Student: The target is the UPF0311 protein OA79_00725 from Oceanospirillaceae.

Target sequence: MIQAPELKYFATLKVEIDAPQEVGVSIHGERRVIPITGGLVQGNGWQGKVLHGGADYQLILTPRLTHLDARYSIELENGELIYIHNKAIRVASADVTQKIKAGIAVDPELIYFRCHPVFETSSPAMQWITERVFVGTGVRRPDLVELQIFEVL

Starting minibinder sequence: GGLSEGLYEFLKFLYREKLDYLENLDSSGDNEEALRAYRDVQAIVIAIKRLVREHYPERSLIADVRAEN

This is the structural model for those sequences.
Amino acid sequence: MIQAPELKYFATLKVEIDAPQEVGVSIHGERRVIPITGGLVQGNGWQGKVLHGGADYQLILTPRLTHLDARYSIELENGELIYIHNKAIRVASADVTQKIKAGIAVDPELIYFRCHPVFETSSPAMQWITERVFVGTGVRRPDLVELQIFEVL
Amino acid sequence: GGLSEGLYEFLKFLYREKLDYLENLDSSGDNEEALRAYRDVQAIVIAIKRLVREHYPERSLIADVRAEN
């Protein structure tokens, strides 16, 4: 008998973003590039910071559906790095999607946002995260995106 | 220093004030004036973050403002 996996809290990420670079409607959908400029990471018994230079590459595919593809790095307190490739979907009504695009805070109950970050690191203490599956939820704040990430047990 | 540290503290104060404004503004309706005001204040928040990143690269507004919760 296959049972549903349990989830265990892993970390909270507060990812600072800059204004969207609106590429517009192209052959794959409406492209938006959201620069990542900093942020904080807090895990159980550890912390780090989000390094600038990453971005969230978004495609609005239908009036309701957005694909998000974010890539960036985290620096741990000891200077070791974790690379993050975080894919997600965001589903909301057409009206809510337009408000999100404008950066306006919306009731999280109106948004279905789920992500599955994949990690890379040479940190001996954190190497184990490359052998696990993670999922997460998130909320857009006026100045950042807040993510809660869970290990799938 | 004095002036440099004083300017950072002012930018941090202004950042916090503008975030509070954005978090408390009712933007859920069709009120065009409210939506325009929201976007205008967002531009100020973005400008503050850019100024801090450019002139105070060793500081983090998120760390100083959000982590104090």

Tutor: All the structures and outcomes here are computational predictions, not measurements.

Student: The first trial changes the binder by Ile62Asn. What happens?

Tutor: Ile62, on helix 3, rests against the target's Glu16, Leu40 and Leu144. Predicted binding is reduced, so the start remains the incumbent. The variant cannot be placed reliably on the target, perhaps because a polar amide suits those leucines poorly.

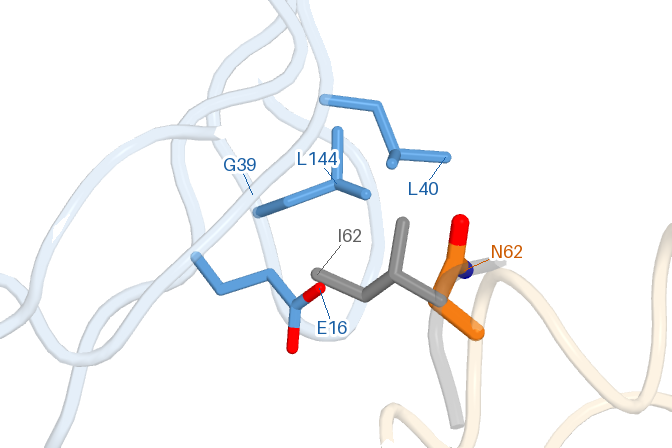
Ile62Asn near target Glu16, Leu40 and Leu144, with the old side chain gray, the new one orange and target residues blue. These views use one predicted model apiece and draw its polar contacts as dashes; the discussion ignores those that don't recur across predictions.

Student: What about Gln42Arg?

Tutor: Gln42, on helix 2, touches target Gly103 and hydrogen-bonds to its backbone. The modelled interaction gets stronger, and this becomes the incumbent. Arg42 still touches Gly103 but also meets target Pro142, bonding to that backbone instead, so longer reach probably helps. Among other shifts, binder Lys49 trades a hydrogen bond to target Ile17 for a salt bridge with Glu16.

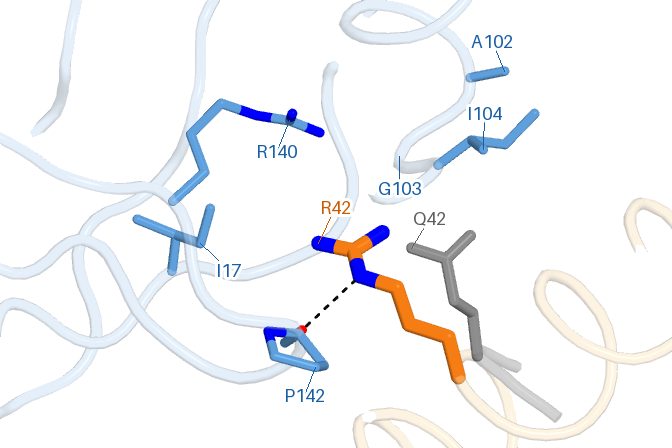
Gln42Arg with target Gly103, Arg140 and Pro142.

Student: And Leu19Arg together with Arg53Leu?

Tutor: Leu19, on helix 1, lies against target Pro142 and Asp143. Arg53, on helix 2, forms a salt bridge with target Asp18 and touches Thr37. The pair reduces predicted binding. Arg19 only grazes Asp143, while Leu53 contacts target Thr37 and His52 but cannot pair with Asp18. Lost packing or lost charge pairing could be responsible.

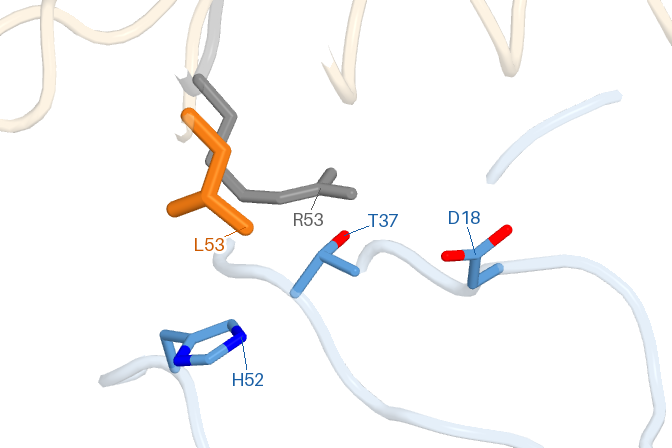
Arg53Leu with target Asp18, Thr37 and His52.

Student: How do Glu23Met and Gly29Trp fare?

Tutor: Glu23, on helix 1, contacts target Pro142, and Gly29, in the following loop, brushes target Lys99. The modelled interaction gets much weaker. Met23 keeps its contact, Trp29 finds no lasting partner, and binder Tyr15, Leu19 and Arg66 lose contacts with target Asp143, though others gain them. The loop may need glycine's flexibility, but neither change is tested alone.

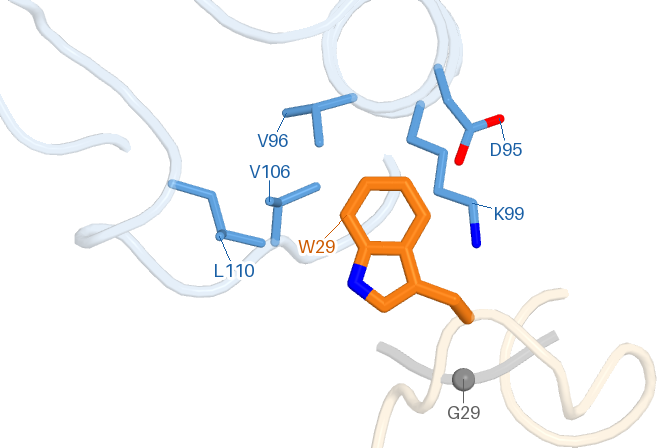
Gly29Trp with target Val96, Lys99 and Val106.

Student: What if Leu35Phe is combined with Ile62Asn?

Tutor: Leu35, on helix 2, sits against target Ile104, while Ile62 covers target Glu16, Gly39, Leu40 and Leu144. Predicted binding is greatly reduced. Phe35 reaches target Lys99 as well as Ile104, but Asn62 hardly meets its patch. That fits the first trial, although phenylalanine may share the blame.

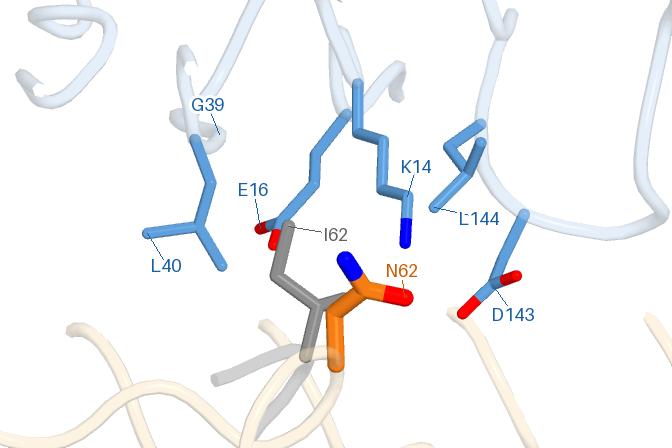
Ile62Asn with target Glu16, Gly39, Leu40 and Leu144.

Student: What do Arg50Trp and Ala63Leu do?

Tutor: Arg50, on helix 2, pairs with target Asp18, and Ala63, on helix 3, touches target Leu40. The modelled interaction is far weaker, with no dependable bound arrangement. Removing the salt bridge or crowding Leu40 might explain it.

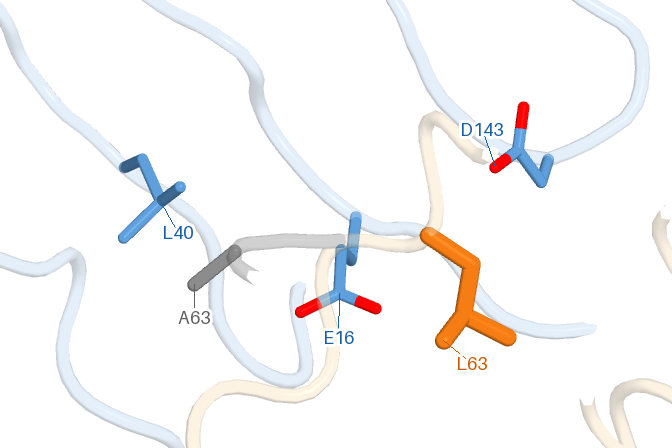
Ala63Leu laid onto the earlier design's pose, with target Glu16, Leu40 and Asp143.

Student: And Arg66His alone?

Tutor: Arg66, on helix 3, makes a salt bridge with target Asp143 but lies near the target's similarly charged Arg141. Histidine sharply reduces predicted binding. The binder's placement becomes uncertain, so contacts cannot show whether losing arginine or introducing histidine is the problem.

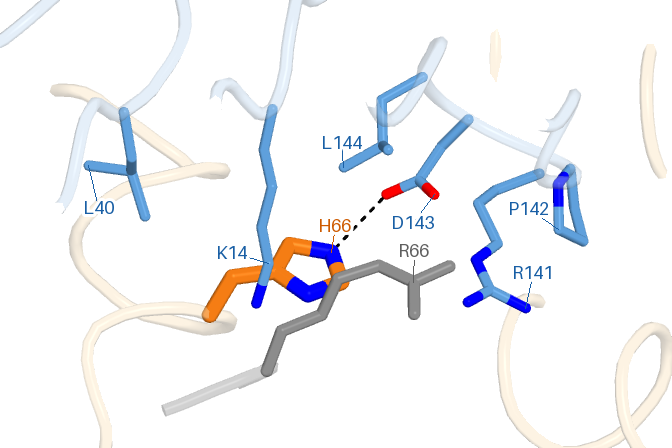
Arg66His with target Lys14, Arg141 and Asp143.

Student: What comes of Ser27Trp?

Tutor: Ser27, in the first loop, skims target Ile104 and Ala105. The modelled interaction gets weaker. Trp27 does lean on Ile104, but binder Tyr38 exchanges packing on Ala105 for backbone hydrogen bonds, and binder Arg42 comes near the target's positive Arg140. The bulky ring may be unsettling its neighbours.

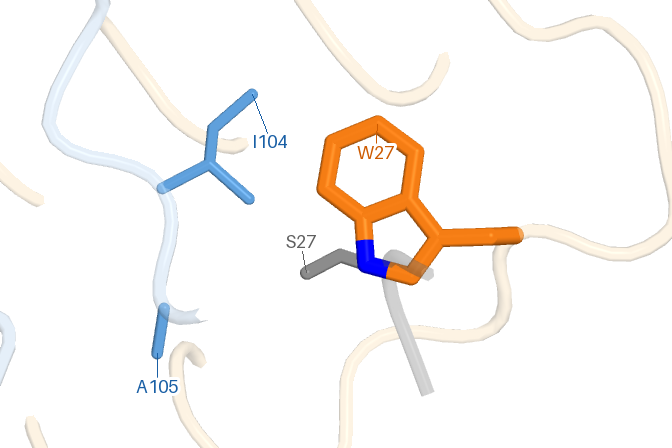
Ser27Trp with target Ile104 and Ala105.

Student: How about Val45Ile?

Tutor: Val45, on helix 2, makes only glancing contact with target Asp143. Predicted binding is essentially unchanged, and the incumbent keeps valine. Isoleucine touches just as lightly, so its extra carbon seems to add little.

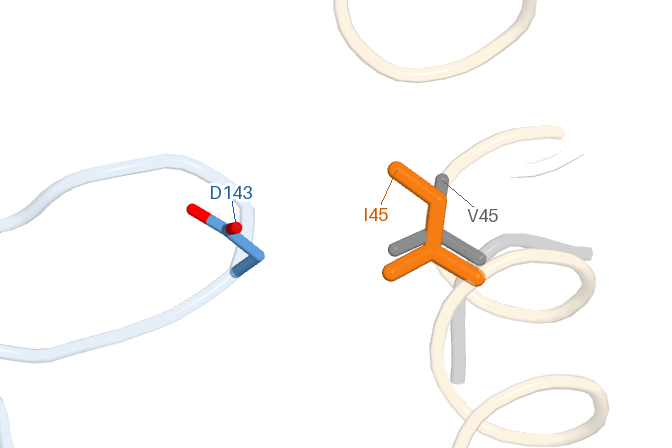
Val45Ile with target Asp143.

Student: What happens with Arg42Glu?

Tutor: Arg42 touches target Gly103 and Pro142, hydrogen-bonding to the proline's backbone. The modelled interaction becomes much weaker, and no trustworthy pose emerges. Glutamate is shorter and negative, and cannot donate a hydrogen bond to a backbone carbonyl as glutamine and arginine can, which is a likely cause.

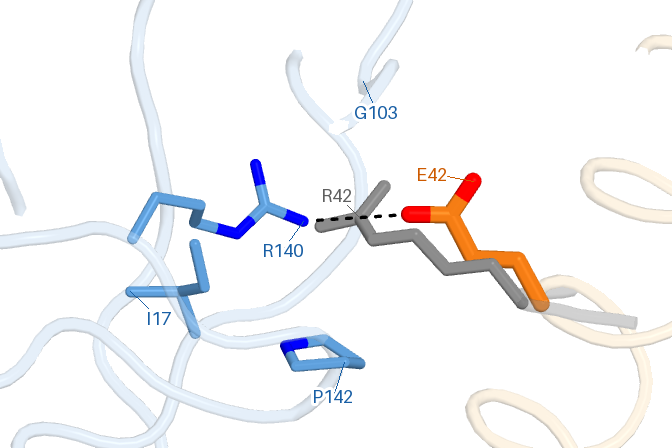
Arg42Glu with target Gly103, Arg140 and Pro142.

Student: And Ser60Val?

Tutor: Ser60, in the loop before helix 3, scarcely reaches target Leu40. Predicted binding is greatly reduced, and the variant has no reliable placement. So faint a contact does not explain this. Serine might support the turn into the helix in a way that branched, nonpolar valine cannot.

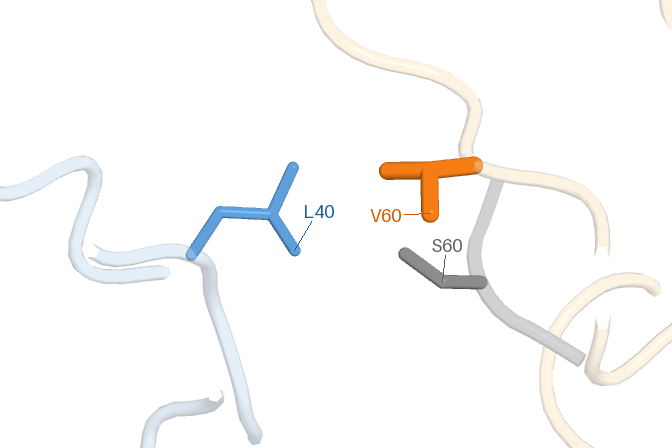
Ser60Val with target Leu40.

Student: What about Leu35His with Ile62Leu?

Tutor: Leu35 contacts target Ile104, and Ile62 sits on the patch around target Leu40 and Leu144. Predicted binding is improved, and both changes enter the incumbent. His35 stays on Ile104, while Leu62 keeps the patch and adds target Lys14. Binder Val45, Ile46 and Lys49 also settle against target Asp143 as binder Leu19 leaves it. Leucine's shape may fit better, but the credit cannot be divided.

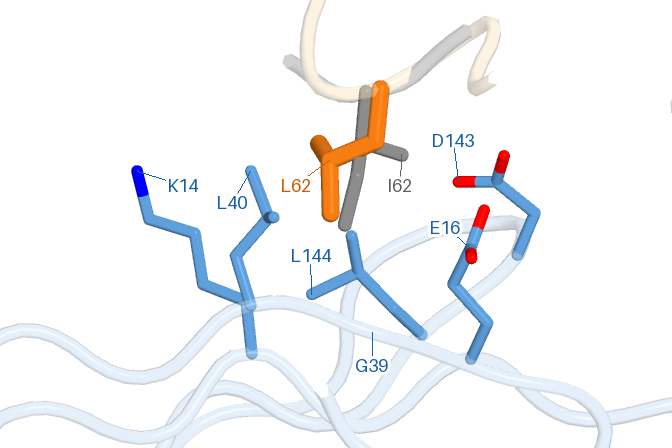
Ile62Leu with target Lys14, Glu16, Leu40 and Leu144.

Student: What does Ser27Thr do?

Tutor: Ser27 still only skims target Ile104 and Ala105. Threonine makes the modelled interaction stronger and is carried forward. It nestles against Ile104 and hydrogen-bonds to the Ala105 backbone, while binder Arg39 gains contact with target Ala102. A hydroxyl plus one methyl probably supplies both bonding and packing without tryptophan's bulk.

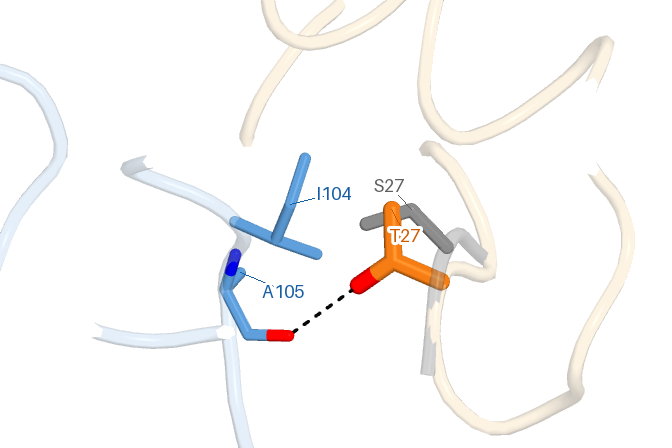
Ser27Thr with target Ile104 and Ala105.

Student: How do Lys49Arg and Leu62Trp fare together?

Tutor: Lys49, on helix 2, forms salt bridges with target Glu16 and Asp143, and Leu62 touches target Lys14, Glu16, Gly39 and Leu40. This trial gives a far weaker modelled interaction. Arg49 keeps both bridges and adds a hydrogen bond to the backbone of target Ile17, whereas Trp62 rests only on target Lys14 and Leu144. An oversized ring is the likelier cause, though it is not isolated.

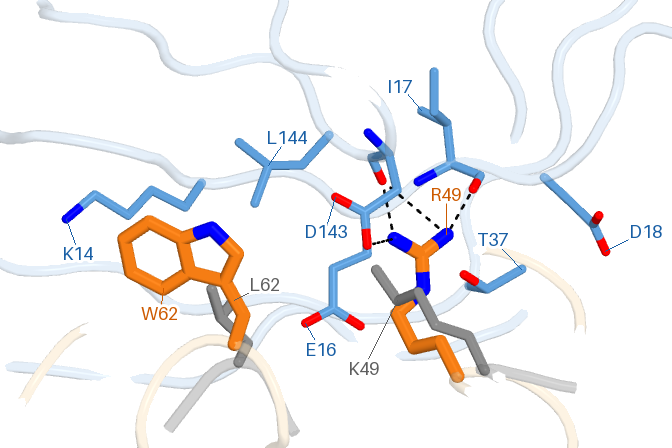
Lys49Arg and Leu62Trp with target Lys14, Glu16, Ile17, Asp143 and Leu144.

Student: And Arg66Leu?

Tutor: Arg66 pairs with target Asp143, touches Leu144 and remains close to Arg141. Predicted binding is improved, giving a new incumbent. Leu66 lies against target Lys14, and binder Ala63 picks up contact with target Leu40. Relieved repulsion and nonpolar packing may outweigh the lost bridge. Losing that bridge is therefore unlikely to be the whole explanation for histidine's result.

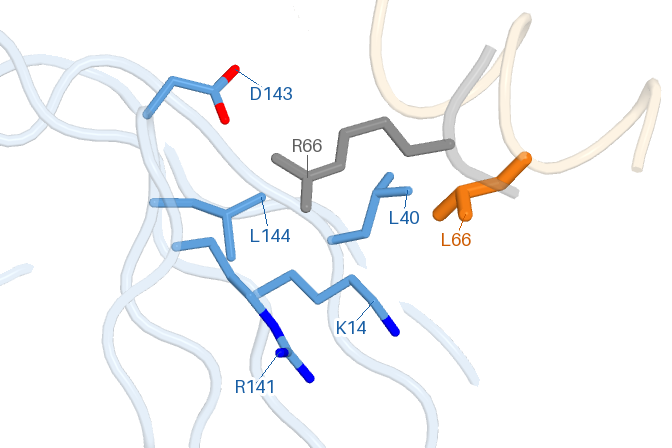
Arg66Leu with target Lys14, Leu40, Arg141 and Asp143.

Student: What about Asn31Asp with Leu66Glu?

Tutor: Asn31, in the first loop, has no consistent target partner, and Leu66 touches target Lys14. Predicted binding is about the same, so the incumbent stays. Asp31 likewise finds no partner, while Glu66 keeps the Lys14 contact and adds a salt bridge to it. That attraction may be offset by the cost of taking water away from the charges.

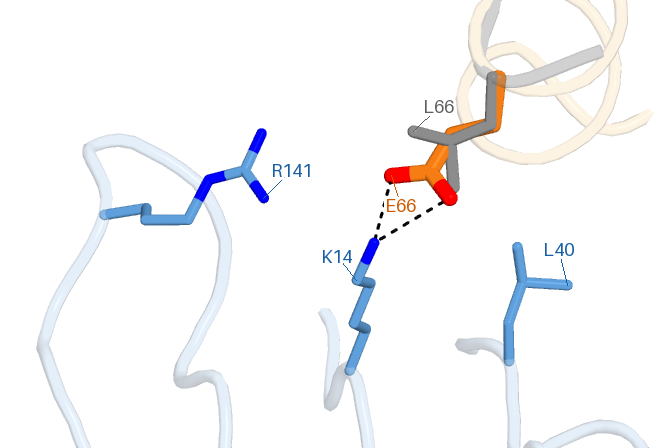
Leu66Glu with target Lys14, Leu40 and Arg141.

Student: Which design ranks best overall?

Tutor: The one carrying Ser27Thr, Leu35His, Gln42Arg, Ile62Leu and Arg66Leu. Its predicted binding is greatly improved over the start, and its interface is modelled with confidence.

Its sequence: GGLSEGLYEFLKFLYREKLDYLENLDTSGDNEEAHRAYRDVRAIVIAIKRLVREHYPERSLLADVLAEN

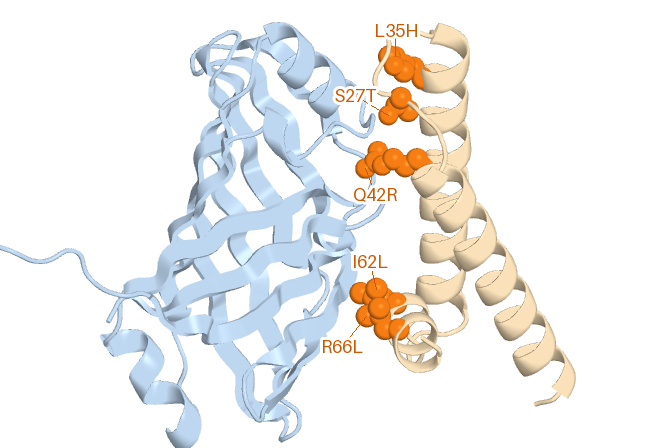
The whole final complex, with the target pale blue, the binder pale orange and side chains that differ from the start as orange spheres.

Student: So what does this target want from a binder?

Tutor: The predictions favor positive side chains along binder helix 2: Arg42 reaching the backbone of target Pro142, Lys49 between target Glu16 and Asp143, and Arg50 and Arg53 beside target Asp18. On helix 1, Tyr15 hydrogen-bonds to target Asp143, while Leu19 and Leu22 cover target Pro142. Of these positions, only 42 is tested alone.

Around target Ile104, they favor a small hydroxyl-bearing threonine at binder position 27, alongside His35 and Tyr38, with the binder's Ser28, Gly29 and Asp30 holding target Lys99. The target's Leu40 and Leu144 patch suits a medium aliphatic side chain at binder position 62, next to a small Ala63. At 66, leucine against target Lys14 is favored, and glutamate appears tolerated.

The predictions argue against tryptophan at binder position 27, glutamate at 42, valine at 60, asparagine at 62 and histidine at 66. Tryptophan at 29, 50 or 62 also looks risky, though each comes with a second change.